# A nanobody on the helices of a TetR/AcrR regulator

The surface covered by this nanobody was a helical face of a TetR/AcrR family transcriptional regulator from Bacteroidota. It ran from a basic patch, past leucines and glycines, to several glutamates. All structures and binding outcomes described here came from computation, and none was measured.

Target sequence: MYATISKTKKTLIDAARELFASHGKNNTTMNDIAEASNKGRRTLYTYFKNKDEVYKAVIENEVNIVMQALSENAQSNLDPYEKLKSHIIIHLESIKNSVTRNGTLRADFFRDIYEVERTRRKMDTLELGLIQGILEEGVEKKEFKQTDTEVLSTIILYSLKGLEVPYIRQNIPKFEENKEEIVEVIFKGIRRNH

Starting nanobody: EVQLVESGGGLVQPGGSLRLSCTASGMIGFIKAMGWYRQAPGNQRELAATINNAGHKKYADSVKGRFTISRDKNTVYLQMNSLKPEDTAVYYCHLRLLTDDLRRLSYWGQGTQVTVSS

Predicted complex (target, then binder):
């Protein structure tokens, strides 16, 4: 029951995502989703009241994929410094992969409508807490210099958001090939000298 | 419109335990952190414990190892073990929000008395 329901809902979401990516939300109907998923309309309406609810679920699923990766990094056995560098890389790669998978090159997949904007703000709020937690761990373990972790986590988050579109579009020459080294150069100064 | 409902305070002997809870409702935006501050008579309000929306916990040095904070959705809990007379205070639930327009808001509960005496 539980796993089967989740699998069916996932199948419907995946079919809808492909249709939205290829035809756009406006050109996709509930019947199209039912047909593409090889499920009946009745089954589709068991899970989703309308197309807007399906679209919200598609966006939430993409966000959840990114947030799961970031959460796993934050809870890993890595040193706080390695967690910080990995967080930045995972964020950029995960957003790029999500855009690529959805057939769009623009970050506006995450920005275009009211529900997308609210979902993105929920993601940002949780990510802010993840970054601040990594910074606090580093300060508590005396691996990082004493700093205002609330301010620094905010600056890091806004910097990541500002880099998303340029990263997806490869507008920063050689950054993708060298991103680990660049992140090291930028953040090396956060470490305490011991 | 934001409401914080606190419970779990009371009188206990030294070495005893209490569990505080606080449920938040009526919120606009997202919970950034929840926690507990305490104020003994004649003293300033001080942090006891906080937990942020990503699960990172902070404790005052005076309660580390004795107090445990946890959160389930909109409810925060403080398990207080090995209580000492010095823990006697009014304990205030604290809620920090981040609104959709990125304003930082802070809300306080009405407080619940914890008294540790022989």
């Amino acid at each position: 029951m539980y796993a089967t329901i989740s699998k069916t809902k996932k199948t419907l979401i995946d079919a809808a995502r492909e249709l939205f990516a290829s035809h756009g939300k406006n050109n996709t109907t509930m019947n199209d989703i039912a047909e593409a998923s090889n499920k009946g309309r009745r089954t589709l309406y068991t899970y989703f009241k309308n197309k807007d609810e399906v679209y919200k679920a598609v966006i939430e699923n993409e966000v959840n994929i990114v947030m799961q990766a970031l959460s796993e990094n934050a809870q890993s056995n890595l040193d706080p410094y390695e967690k910080l560098k990995s967080h930045i890389i995972i964020h950029l790669e995960s957003i790029k992969n999500s855009v690529t998978r959805n057939g769009t090159l623009r970050a506006d997949f995450f920005r275009d409508i009211y529900e997308v904007e609210r979902t993105r703000r929920k993601m940002d709020t949780l990510e802010l807490g993840l970054i601040q937690g990594i910074l606090e761990e580093g300060v508590e373990k005396k691996e990082f210099k004493q700093t205002d972790t609330e301010v620094l986590s905010t600056i890091i988050l806004y910097s990541l958001k500002g880099l998303e579109v340029p990263y997806i579009r490869q507008n920063i020459p050689k950054f993708e090939e060298n991103k680990e080294e660049i992140v090291e150069v930028i953040f090396k100064g956060i470490r305490r000298n011991h | 419109e934001v409401q914080l409902v606190e419970s779990g305070g009371g009188l206990v002997q030294p070495g005893g335990s209490l569990r505080l809870s606080c449920t938040a409702s009526g919120m606009i935006g997202f919970i950034k952190a929840m926690g507990w501050y305490r104020q003994a008579p004649g003293n300033q309000r001080e942090l006891a414990a906080t937990i942020n929306n990503a699960g990172h916990k902070k404790y005052a040095d005076s309660v580390k190892g004795r107090f445990t904070i946890s959160r389930d959705k909109n409810t925060v809990y403080l398990q207080m073990n090995s209580l000492k007379p010095e823990d006697t205070a009014v304990y205030y639930c604290h809620l920090r929000l981040l609104t959709d327009d990125l304003r930082r808001l802070s809300y306080w509960g009405q407080g619940t008395q914890v008294t540790v005496s022989s």

Residues are numbered sequentially along each chain, not by an antibody scheme. In each round, a script mutated the parent, the best nanobody so far.

## CDR1 and CDR2 along the helix

Round 1 combined Lys32Leu, Ala33Ser and His56Phe. Lys32 had formed a salt bridge with target Glu150, Ala33 had no steady contact, and His56 lay against target Gly133 and Glu136. Predicted binding was stronger, and the variant became the parent. Leu32 met target Thr125 and Leu128, Phe56 covered Ala74, Leu130 and Gly133, and Ser33 stayed out of contact. Binder Lys64 gained a salt bridge to target Glu140, while Lys58 lost its bridge to Glu136. Added nonpolar packing probably helped, since glycine leaves room for a ring to lie close against a helix.

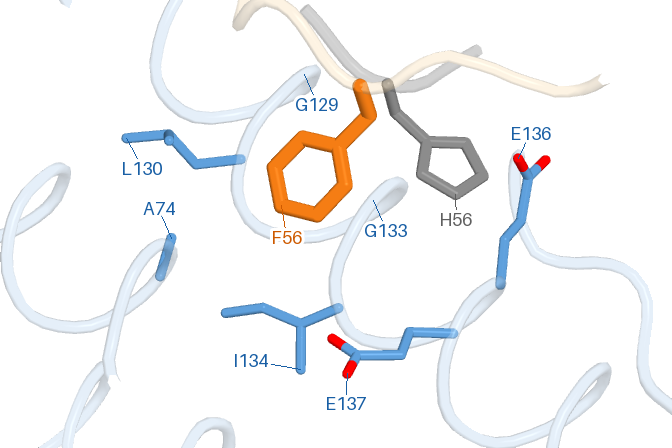
His56Phe near target Ala74, Leu130 and Gly133, with the old side chain gray, the new one orange and target residues blue. These views use one predicted model apiece and draw its polar contacts as dashes; only those that persist from model to model count as bonds in the text.

Round 2 tried Phe30His, Asn52Tyr and Phe56His. Phe30 had rested on target Arg121, Lys122 and Thr125, Asn52 had hydrogen-bonded to the target's Gly129 backbone, and Phe56 occupied its nonpolar patch. The variant ranked far lower. The binder shifted, placing His30 by target Thr125 and Leu126, Tyr52 by Glu136, and His56 by Glu137 and Glu140. Both Asn52 and Asn53 lost their bonds to the target backbone, which may have fixed the loop's position.

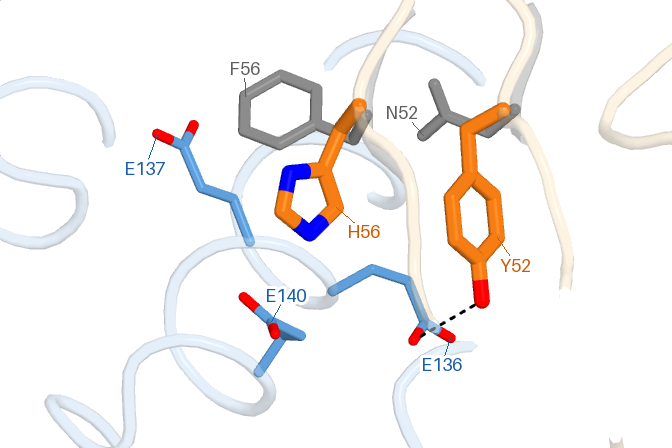
Phe56His and Asn52Tyr near target Glu136, Glu137 and Glu140, with the old binder laid onto the new pose.

## CDR3 and the phenylalanine sites

Round 3 made Leu98Ile and Arg104Trp. Leu98 had grazed target Thr125 and Leu128, while Arg104 salt-bridged Glu150 and hydrogen-bonded to Thr154. The pair was predicted to be tolerated, without gain, so the parent stayed. Ile98 packed more fully, and Trp104 lay on target Leu128 and Glu150 while still bonding to Thr154. Extra packing may have offset the lost charge pair.

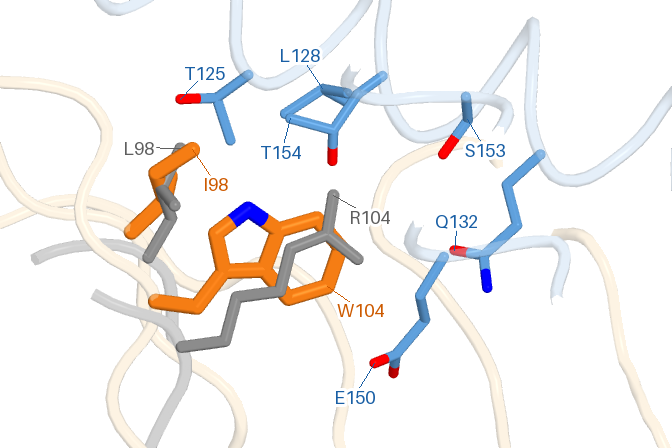
Arg104Trp and Leu98Ile among target Thr125, Leu128, Glu150 and Thr154.

In round 4, Phe30Ala, Phe56Ile and Leu102Ile replaced both interface phenylalanines and a leucine that brushed target Tyr158. Predicted binding was much weaker. No reliable complex emerged, so new contacts could not be read, though removing two broad rings was a plausible cause.

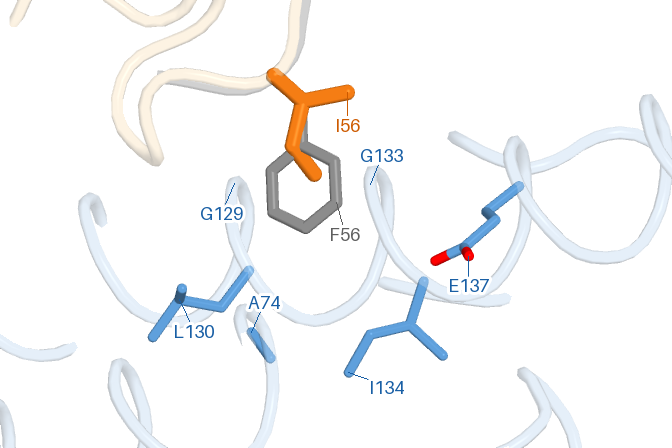
Phe56Ile near target Ala74, Leu130 and Gly133, with the variant laid onto the earlier pose.

Round 5 paired Phe30Glu, at the ring on the target's basic patch, with Asn53Met, at the amide bonded to the target's Thr125 backbone. Together they were predicted to be very damaging. Glu30 touched target Lys122 and Thr125 but formed no salt bridge, and Met53 lay on Thr125 and Leu126 without the hydrogen bond. Opposite charge did not guarantee a pairing, and the ring or the bond was probably missed.

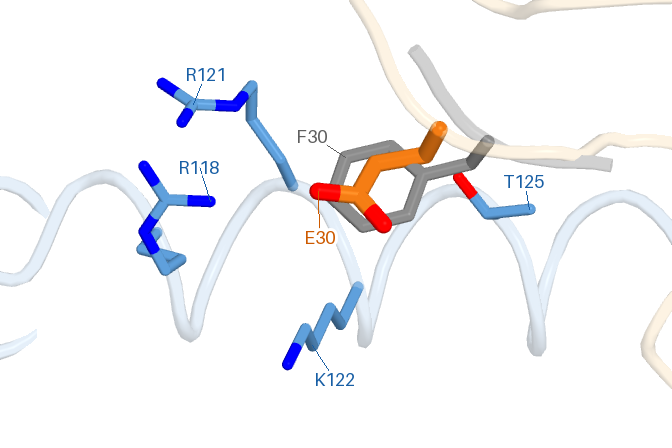
Phe30Glu beside target Arg118, Arg121, Lys122 and Thr125.

## The rim and the Glu150 side

Round 6 introduced Lys57Thr and Leu105Glu, where neither old residue had steadily touched the target. The variant ranked higher and became the parent. Neither new residue made steady contact either, so the interface offered no explanation; an effect on loop shape or overall charge was possible.

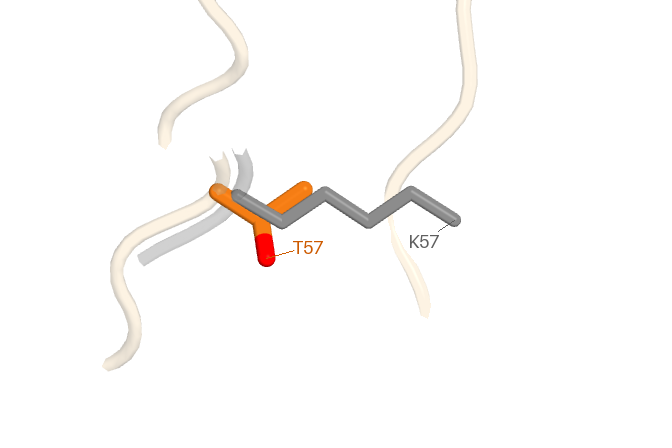
Lys57Thr, with no target residue close enough to draw.

Round 7 brought Phe30Met and Arg96Pro, altering the ring on the basic patch and an arginine salt-bridged to target Glu150. Predicted binding was weaker, and the parent was retained. Met30 kept the same three neighbours, but Pro96 had no steady contact. The cost could have come from the missing ring, the lost bridge or proline's constraint on the backbone.

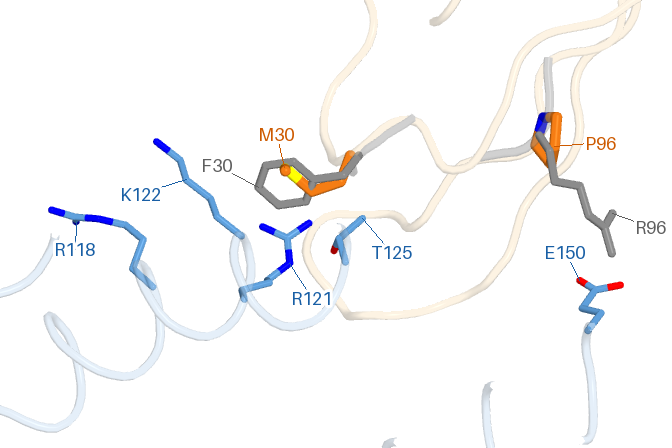
Phe30Met and Arg96Pro with target Arg121, Lys122, Thr125 and Glu150.

Round 8 tested Leu32Tyr and Arg96Asn. Leu32 had only skimmed target Thr125 and Leu128, and Arg96 held its bridge to Glu150. The ranking was essentially unchanged, and neither mutation was kept. Asn96 hardly reached the glutamate, but Tyr32 packed against target Leu128, Gly129 and Gln132, hydrogen-bonding to Gln132 and the Leu128 backbone. Those gains may have compensated for the bridge.

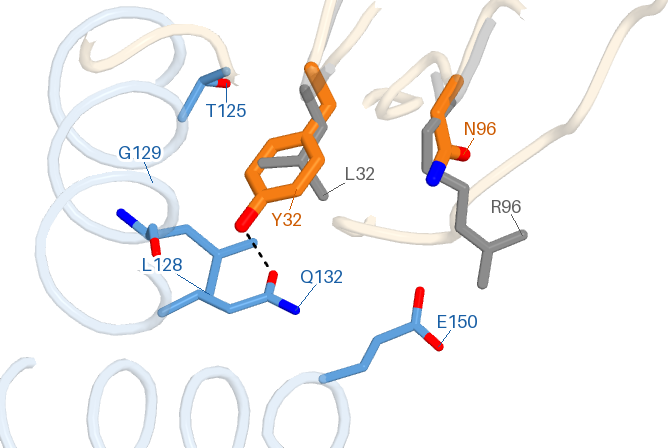
Leu32Tyr and Arg96Asn near target Leu128, Gly129, Gln132 and Glu150.

Round 9 made Asn53Tyr and Arg104Asn. Asn53 had bonded to the target's Thr125 backbone; Arg104 had bridged Glu150 and hydrogen-bonded to its backbone and to Gln132, Ser153 and Thr154. The design ranked much lower. In a shifted pose, Tyr53 bonded to the target's Leu126 backbone, Asn104 merely brushed Thr125, and Phe30 lost some packing. Asparagine was probably too short to maintain the arginine's network.

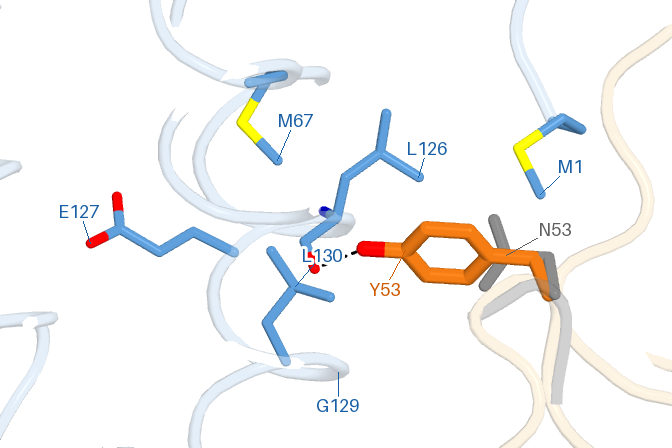
Asn53Tyr near target Leu126, Gly129 and Leu130, with the old binder laid onto the new pose.

## Around positions 56 and 104

Round 10 combined Phe56Gln, on the target's Ala74, Leu130 and Gly133 patch, with Arg104Tyr, in the network around target Glu150. This was predicted to be severely damaging, and the binder had no dependable placement. Disturbing two separate anchors at once may have been responsible.

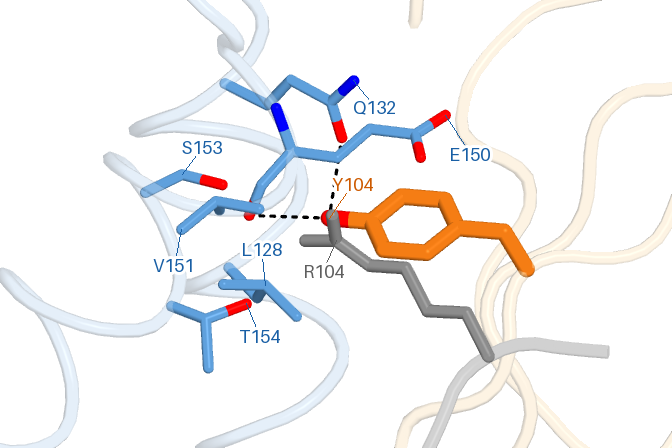
Arg104Tyr near target Gln132, Glu150, Ser153 and Thr154.

Ser33Ala and Glu105Gly followed in round 11, both at positions without steady target contact. Predicted binding was far weaker. The replacements made no steady contact either, leaving the drop unexplained, although glycine might have loosened CDR3.

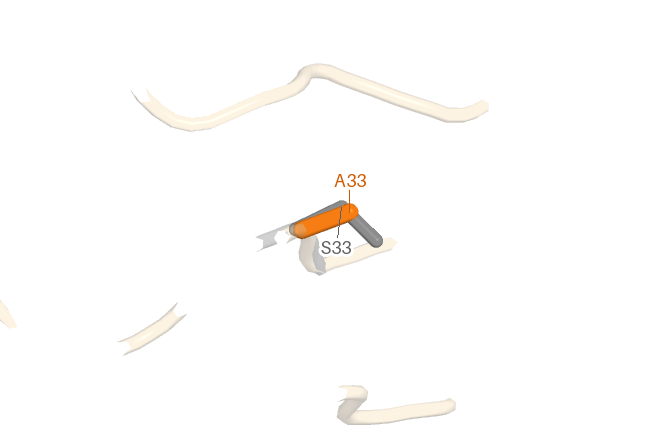
Ser33Ala, with the old binder laid onto the new pose and no target residue close enough to draw.

Round 12 applied Phe56Leu and Arg96Leu to the ring over target Gly133 and the arginine paired with target Glu150. The variant fell far below the parent and gave no trustworthy pose. Since the Arg96 bridge had been dispensable alongside Tyr32, suspicion leaned toward position 56, where leucine lacks a flat face, but neither mutation was isolated.

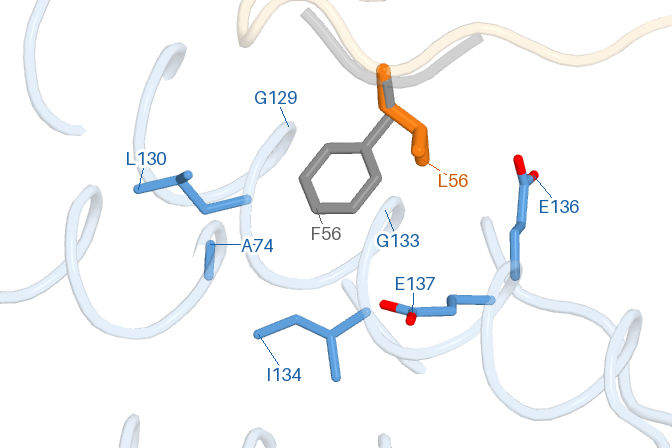
Phe56Leu near target Ala74, Leu130 and Gly133, with the variant laid onto the earlier pose.

## From the basic patch to Tyr158

Round 13 joined Phe30Arg, Phe56Tyr and Arg104Gly, changing the residues on the target's basic patch, nonpolar patch and Glu150 network, respectively. The set was predicted to be highly damaging. Arg30 hydrogen-bonded to target Thr125 but sat near the like charge of Arg121. Tyr56 left target Ala74 and Leu130 and bonded to Glu140, while Gly104 scarcely touched Glu150. Repulsion, lost packing and lost bonds could all have contributed.

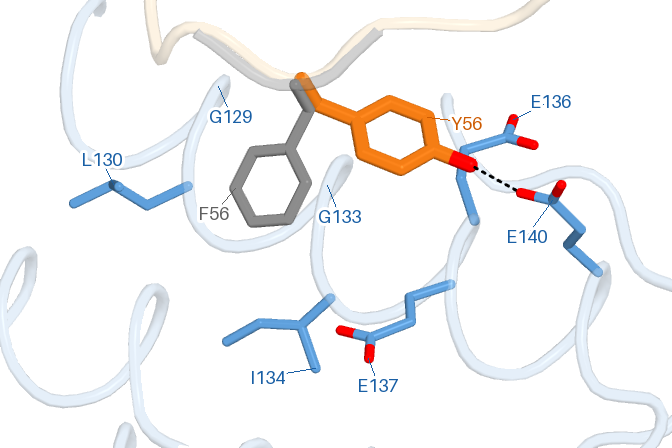
Phe56Tyr near target Gly133, Glu136 and Glu140.

Round 14 comprised Asn53Leu, Phe56Arg and Leu102Gly. The old residues had contacted the target's Thr125 backbone, nonpolar patch and Tyr158, respectively. Predicted binding was much weaker, with no credible pose. Leucine's side chain cannot hydrogen-bond, arginine is a poor match for a nonpolar surface and glycine has nothing to pack, so any of them might have mattered.

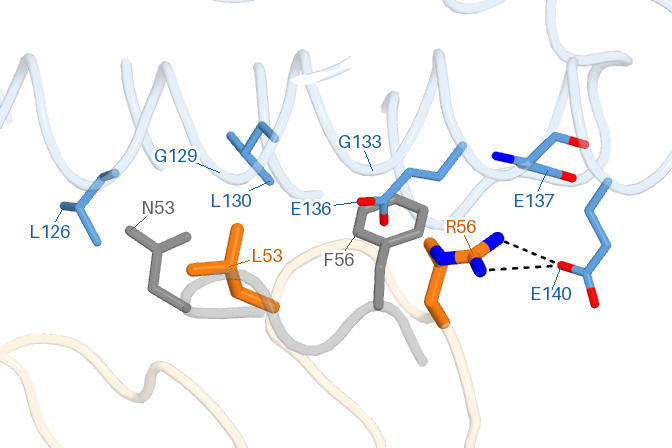
Phe56Arg and Asn53Leu near target Leu126, Leu130 and Gly133.

Round 15 tried Phe30Tyr, Asn53Asp and Lys58His. Phe30 and Asn53 had met at target Thr125, and Lys58 had grazed Glu136. The variant ranked far lower. It docked differently, with Tyr30 brushing target Ala69 and Ser94, His58 bonding to the target's Asn77 backbone, and Asp53 making no steady contact. Aspartate resembles asparagine but lacks its side-chain hydrogen-bond donor, which may have helped unseat the loop.

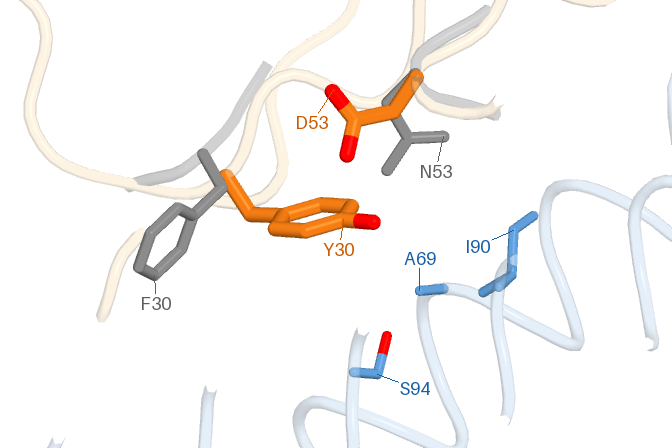
Phe30Tyr and Asn53Asp with target Ala69, Ile90 and Ser94, the old binder laid onto the new pose.

Round 16 made Leu98Val and Asp101Pro. Leu98 had packed against target Thr125 and Leu128, and Asp101 had lightly touched Arg121. The pair was predicted to be advantageous and was carried forward. Val98 kept the Thr125 contact, and the Pro101 backbone hydrogen-bonded to target Tyr158. Binder Leu102 reached target Leu157 and Phe56 reached Ile134, although Asp100 came near the like-charged target Glu117. Proline may have stiffened CDR3 in a useful shape, but valine's share could not be separated.

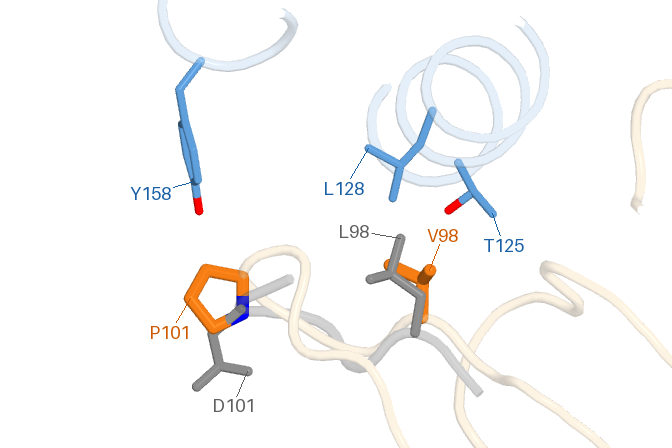
Leu98Val and Asp101Pro near target Thr125, Leu128 and Tyr158.

## The whole interface

The round 16 design was the best overall, ranking far above the start with a confidently predicted interface. It carried Lys32Leu, Ala33Ser, His56Phe, Lys57Thr, Leu98Val, Asp101Pro and Leu105Glu.

Final nanobody: EVQLVESGGGLVQPGGSLRLSCTASGMIGFILSMGWYRQAPGNQRELAATINNAGFTKYADSVKGRFTISRDKNTVYLQMNSLKPEDTAVYYCHLRLVTDPLRRESYWGQGTQVTVSS

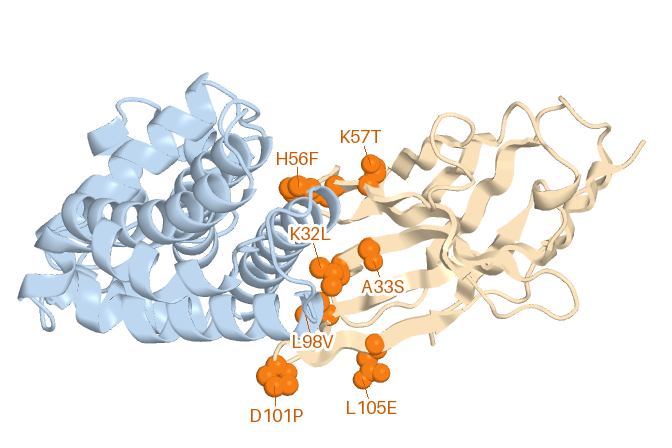
The final complex, with the target pale blue, the binder pale orange and side chains that differ from the start as orange spheres.

Because mutations always came in groups, single-position preferences remained inferences. The predictions favored phenylalanine at binder position 30, against target Arg121, Lys122 and Thr125, and at 56, over target Ala74, Gly133 and Ile134. Between them, they favored Asn52 and Asn53 bonding to the target backbone, with nonpolar side chains at binder positions 32 and 98.

In CDR3, they favored Arg104 in the target's Glu150 network, though tryptophan was tolerated alongside Ile98, and Pro101 and Leu102 beside target Tyr158. Binder Arg96 added a salt bridge that could be spared when Tyr32 was present. The predictions argued against replacing either phenylalanine or Asn53, shrinking Arg104, or assuming that noncontacting positions such as 33 and 105 were free to change.